Student: The target is an antirestriction protein from Bacillota: MQAVFRRIGIGHRYEEWFITDYDCPDTTIGKVLGEYESLSKLNYLAGQIMKMRESGEFWQAVLDLGKSTGSVQELINLTENLDCFDYLPGVQNDYDLGYYWIEESGCYDTSNLGALANYIDYEGFGRDIRYEEGGVFGDNGYVRSNGGRFVDIYDGDIENIPEEYRISLHAVPVRSAAPRQAEQPER

The starting nanobody is: QLQLQESGPGLVKPSETLSLTCTVSGGSISSGGRLWGWIRQPPGKGLEWIGHIWNLERTRYNPSLENRVTISVDTSKNQFSLKLSSVTAADTAVYYCARLHKPDPSNPHRGQGTLVTVSS

Structure prediction before any mutation:
């Protein structure tokens, strides 16, 4: 489960695959339903990541922020709320972050500082901003939450998973069936 | 230097559609990870966030306006646009396009603004 999740959600070369069917013993209904729910939700998340237009580097940086990453449901909703995050390419350290905000963002005017402009502590300012907003540096830039409010697309109910991601449960005779292998779509 | 300029009619009749265009220079709206959007200031009132577009396709709108608002882009002209349908006198305001840093009106990199009056 976690190994498959990391292969489809990490900034490495990815193989796309879906779990289409899962044969399970008909002996522990509550446990089987819990496993089925988890696998269907993982398929849903995988589908969301596969259709994502954002780079794997951006997605990994958003995951590293740690907002709404505590469950598969939260991760599904995170894929539809990427506009709640800003990506600042080329901003790779606290100095770059402070420089971006003071000189490039339009939020501050340094034109009237005269000689004091030579004493601006860009690194200190950037560090304070990063700690205040909880942003992270990725490989090629900086990711921050922009304060956008999430709009959830998935409420956690198995009945609301799109049909294409749902795993079909089959009743099987006790100890006569083996789990089916997951299908991997071609890339 | 990034610059934004609003254009469109300054007078709109009630029940019609307000339509504005923002032309961006000194930067590209095709760059990912930025909010491009609209804010307004009604006479004697504070700034109000209207909505934004992110990554050319993800749109969010102020819930109080969301059924009347459309934001779209034209990447070939480096422009994005606002349409606000079924306007009333309450929609009279100075309209600004902006590169937003938050989905609220604070600290935007914005244009000079254009007054749109809704009147018969």

How does it sit, numbering each chain sequentially rather than by an antibody scheme?

Tutor: Every structure and outcome here is predicted, not measured. In the binder's CDR2, Trp54 lies against target Phe58 and Leu82, while Arg58 and Arg60 pair with acidic target residues. In CDR1, Gly33 forms a backbone hydrogen bond with target Tyr87. In CDR3, His101 rests against target Trp101 and Ser105. This design is our first reference.

Student: What does W54N do?

Tutor: Binder Trp54 touches target Glu54, Phe58, Leu82 and Asp83, and hydrogen-bonds to the Phe85 backbone. The replacement is predicted to diminish binding. No reliable pose emerges, but asparagine probably covers too little of this partly hydrophobic patch.

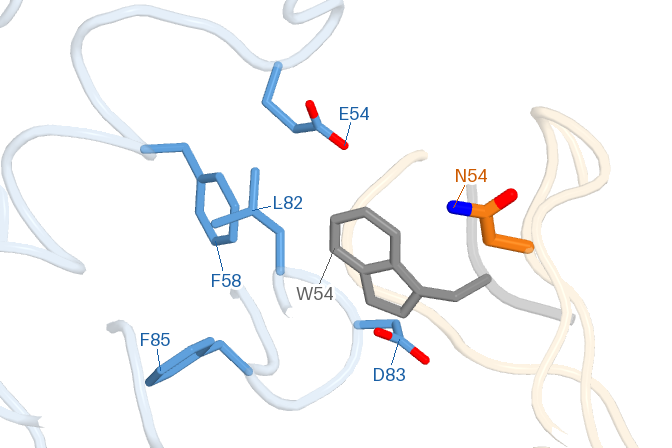
W54N overlaid on the reference pose near target Phe58 and Leu82, with the old side chain gray, the new one orange and target residues blue. These views use one predicted model apiece and draw its polar contacts as dashes; the description keeps to bonds found in a majority of the models.

Student: And W54R, replacing the same ring on that patch?

Tutor: It comes out behind in the prediction, again without a dependable pose. Arginine is long, but its charged tip may be a poor match for target Phe58 and Leu82.

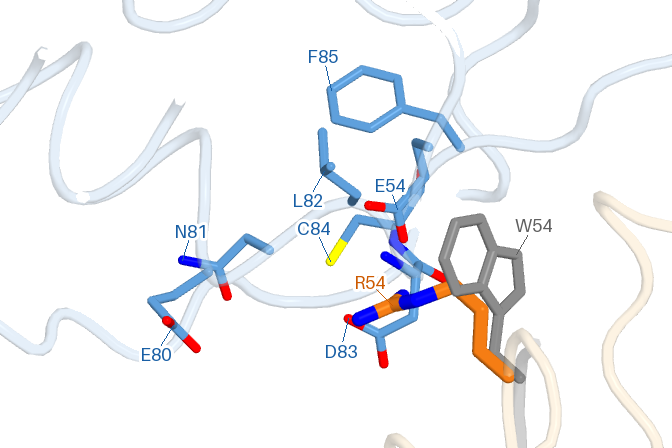
W54R overlaid on the reference pose near target Glu54, Leu82 and Asp83.

Student: What about K102G in CDR3?

Tutor: Binder Lys102 only grazes target Asn146. Predicted affinity increases greatly, making this the reference. Glycine also just grazes Asn146, but binder Arg34 gains contact with target Pro89, and the contacts of binder Trp54 shift. Glycine may let the loop adopt a better-fitting shape.

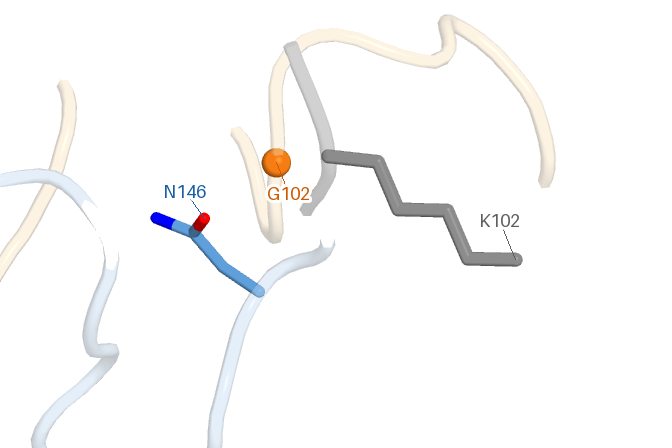
K102G beside target Asn146.

Student: How does N55F/H101F fare?

Tutor: Binder Asn55 hydrogen-bonds to target Glu54. Binder His101 now touches target Tyr100, Trp101 and Ser105, hydrogen-bonding to Tyr100 and, through its backbone, to Arg144. The pair is strongly disfavored by the calculation, and its placement is uncertain. Phenylalanine cannot make either side-chain hydrogen bond, though neither replacement can be blamed alone.

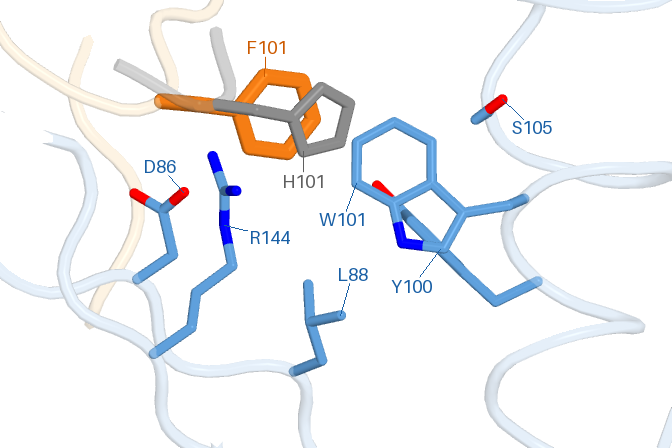
H101F near target Tyr100, Trp101 and Arg144.

Student: What happens with P108A?

Tutor: Pro108, in the binder's CDR3, lightly brushes target Ser105 and Gly106. The replacement is predicted to boost binding greatly, and joins K102G in the reference. Alanine itself makes only glancing contacts, but binder His109 gains contact with target Gly106, and binder His52 hydrogen-bonds to target Asp83. Removing proline's constraint may let neighboring residues settle.

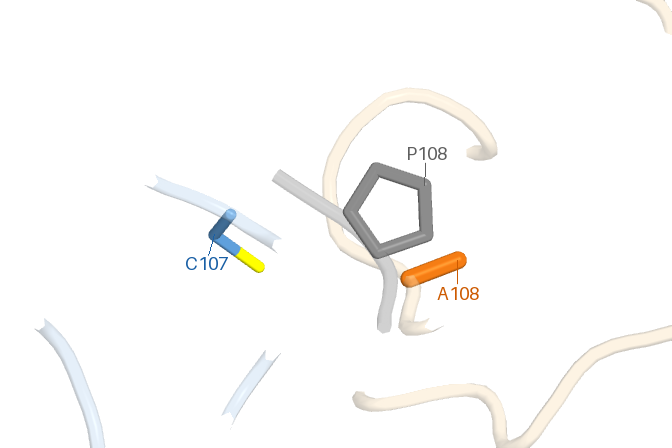
P108A beside target Cys107.

Student: And W54N/H101F?

Tutor: In this reference, binder Trp54 covers target Phe58, Leu82 and Asp83, while His101 keeps its bond to target Tyr100. Predicted affinity decreases sharply. There is no trustworthy pose to inspect, but disturbing two contact patches together is a plausible cause.

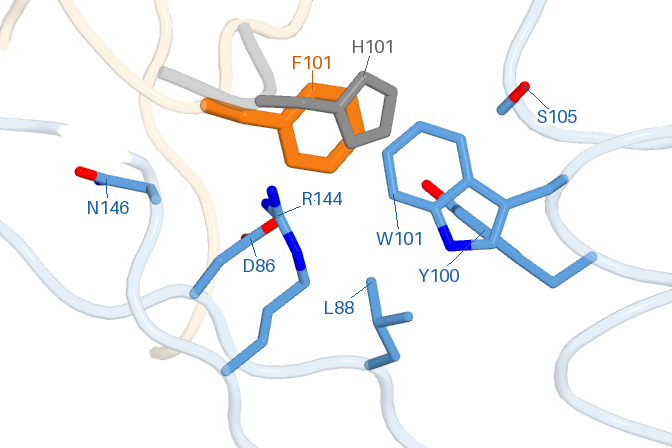
H101F overlaid on the reference pose near target Tyr100, Trp101 and Ser105.

Student: What if those two residues, with the same contacts, undergo W54L/H101Y?

Tutor: That design comes out far behind. The nanobody docks differently, with Leu54 against target Glu80 and Leu82, and Tyr101 against target Phe58, Tyr87 and Pro89. The move suggests that this pair cannot sustain the original arrangement.

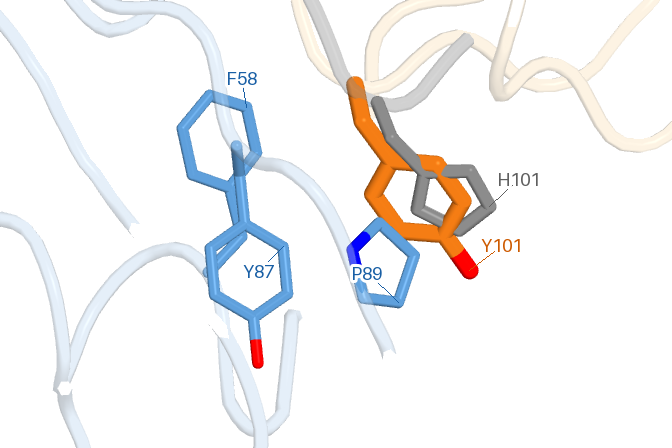
H101Y near target Phe58, Tyr87 and Pro89, with the old binder overlaid on the new pose.

Student: What does G102T do?

Tutor: Binder Gly102 scarcely reaches target Asn146. Threonine is predicted to be strongly deleterious. It touches Asn146 just as faintly, but hydrogen bonds from binder Asn55 to target Glu54 and from binder Arg99 to the target Tyr87 backbone disappear. Since lysine also trails glycine, this position probably needs backbone freedom or minimal bulk.

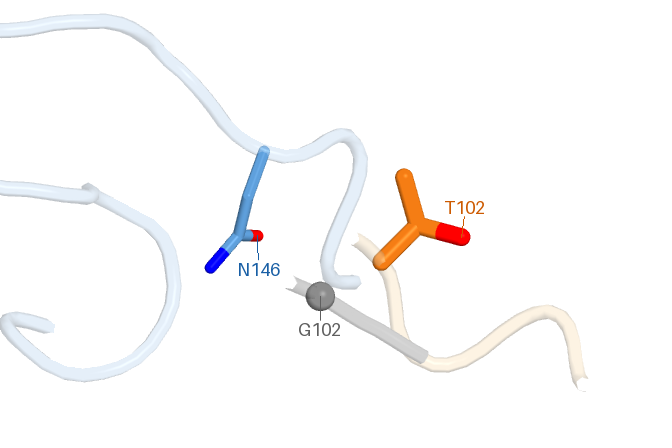
G102T beside target Asn146.

Student: And H101L alone?

Tutor: Binder His101 nestles among target Tyr100, Trp101 and Ser105. The calculation strongly disfavors leucine. It keeps the contact with Trp101 and the backbone bond to target Arg144, but loses Tyr100 and Ser105. The site seems to suit a compact ring that can also hydrogen-bond.

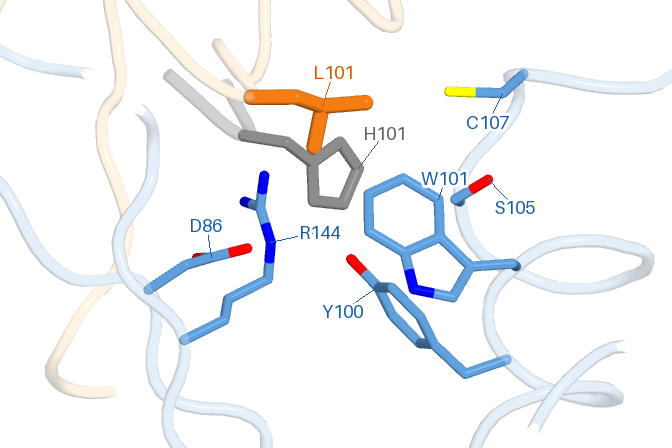
H101L among target Tyr100, Trp101 and Ser105.

Student: What about N55Q/H101L?

Tutor: This replaces both binder Asn55, bonded to target Glu54, and the histidine bonded to target Tyr100. Predicted affinity decreases, though less steeply than with H101L alone. Gln55 keeps the bond and also lies against Glu54, while Leu101 retains only its backbone bond to target Arg144. Glutamine's extra contact may offset part of the loss.

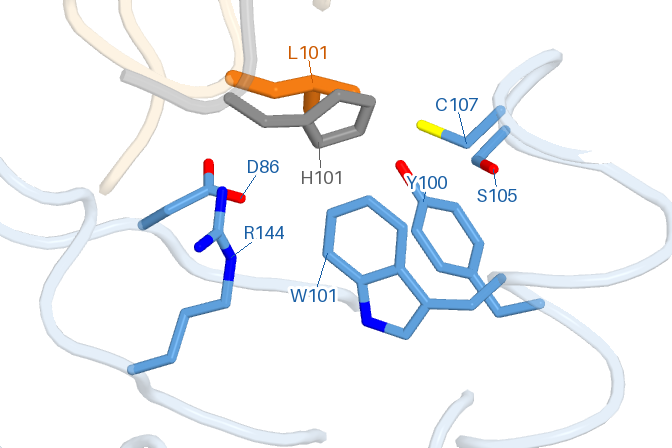
H101L near target Tyr100, Trp101 and Arg144.

Student: How about W54Y/R60Y?

Tutor: Binder Trp54 covers the target's Phe58 patch, and binder Arg60 forms a salt bridge with target Asp83. The pair is predicted to diminish binding greatly, leaving no clear pose. A smaller ring and a lost charge pair could both contribute.

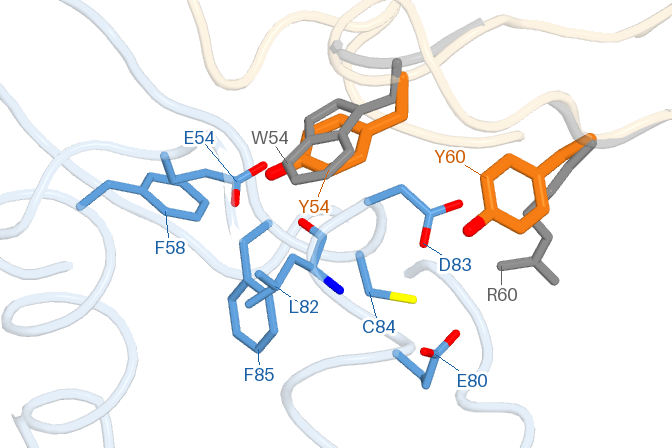
W54Y/R60Y overlaid on the reference pose near target Phe58, Leu82 and Asp83.

Student: What does W54D give?

Tutor: It removes the ring lying on target Phe58, Leu82 and Asp83, and comes out far behind in the prediction. Asp54 merely skims Asp83, and binder His52, Asn55 and Glu57 lose polar contacts. Aspartate probably leaves the hydrophobic patch uncovered while bringing negative charge toward an acidic rim.

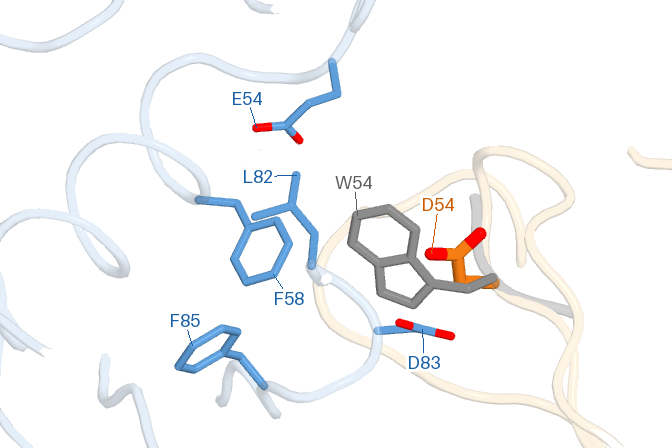
W54D near target Phe58, Leu82 and Asp83.

Student: And A108L?

Tutor: Binder Ala108 just brushes target Ser105, Gly106 and Cys107. Predicted affinity decreases greatly. Leucine gains no firmer contact, and binder His109 loses its contact with Gly106. With proline also behind alanine, a small, unconstrained residue seems to fit best.

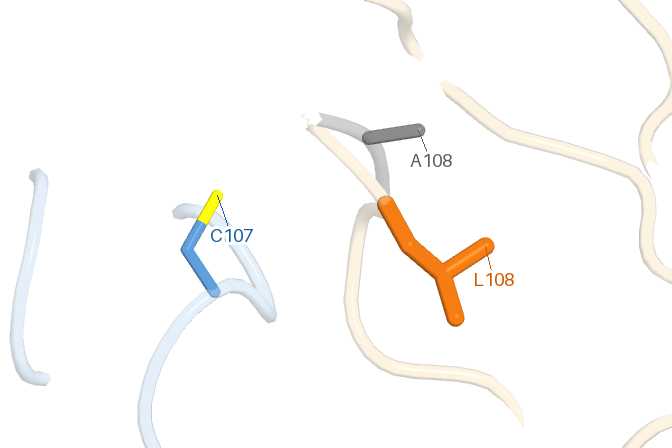
A108L beside target Cys107.

Student: What happens with R58S/N107R?

Tutor: Binder Arg58 lies against target Asp83, and binder Asn107 against target Trp101. The pair is predicted to be neutral, so the reference stands. Ser58 has no consistent contact, while Arg107 still touches Trp101 but sits near the similarly charged target Arg144. Both positions may be tolerant, or their effects may cancel.

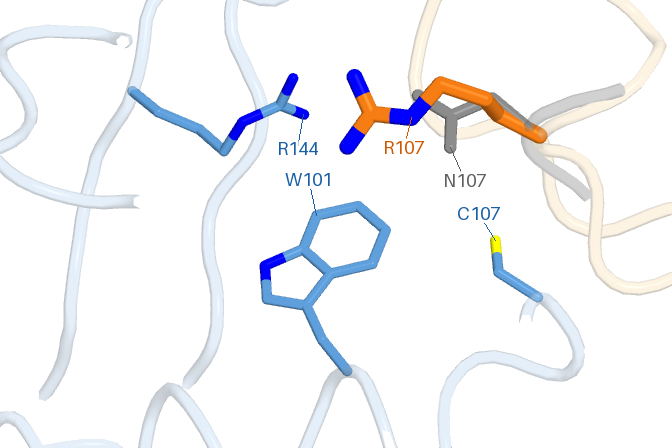
N107R near target Trp101, Cys107 and Arg144.

Student: And L56I?

Tutor: Binder Leu56, in CDR2, has no lasting contact with the target. Predicted affinity is essentially unchanged, and the replacement is not kept. Ile56 reaches target Arg53, and binder Arg58 bonds to the target Glu80 backbone, but these contacts apparently add little.

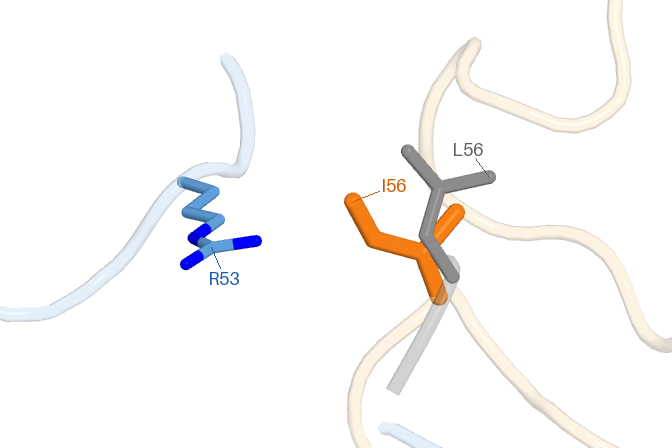
L56I beside target Arg53.

Student: What about W54D/N55F?

Tutor: Binder Trp54 sits on target Phe58, Leu82 and Asp83, and Asn55 bonds to target Glu54. The pair is favored by the calculation and becomes the reference. Asp54 makes no stable contact, but Phe55 lies against target Glu54, Ser55, Phe58 and Leu82. Because W54D alone is strongly disfavored, the recovery traces to N55F, whose ring apparently takes over the hydrophobic patch. Whether aspartate itself helps is unresolved.

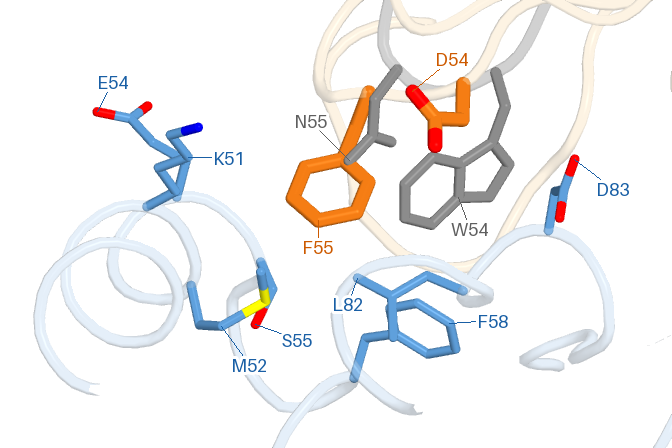
W54D/N55F near target Glu54, Ser55, Phe58 and Leu82.

Student: Which design ranks highest overall?

Tutor: W54D/N55F/K102G/P108A, which comes out far ahead of the start and has a confidently predicted interface: QLQLQESGPGLVKPSETLSLTCTVSGGSISSGGRLWGWIRQPPGKGLEWIGHIDFLERTRYNPSLENRVTISVDTSKNQFSLKLSSVTAADTAVYYCARLHGPDPSNAHRGQGTLVTVSS

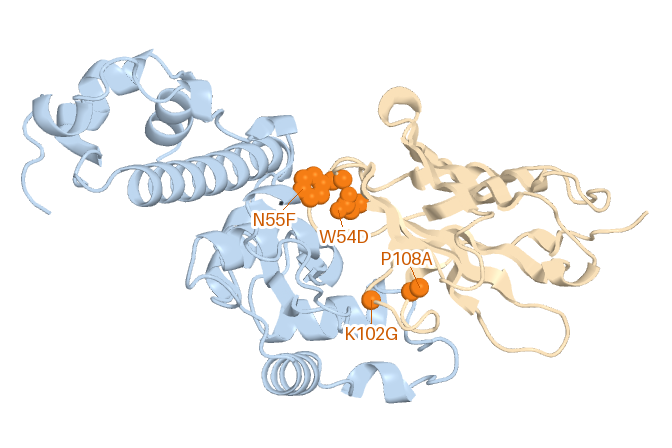
The whole final complex, with the target pale blue, the binder pale orange and the side chains that differ from the start as orange spheres.

Student: So what does this target want from a binder?

Tutor: The predictions favor an aromatic ring from CDR2 on target Phe58 and Leu82, supplied by Trp54 or, better, by Phe55 alongside Asp54. They favor histidine at binder position 101, where it both packs and hydrogen-bonds with target Tyr100. They also favor glycine at 102 and alanine at 108, probably for the shape these allow CDR3 to take.

Around these, the best model pairs binder Arg60 and Arg99 with target Asp83 and Asp86, and keeps the backbone bond between binder Gly33 and target Tyr87, although no design isolates their contributions. The calculations argue against leaving the hydrophobic patch without a ring, trading binder His101 for a purely hydrophobic residue, or adding bulk at binder positions 102 and 108.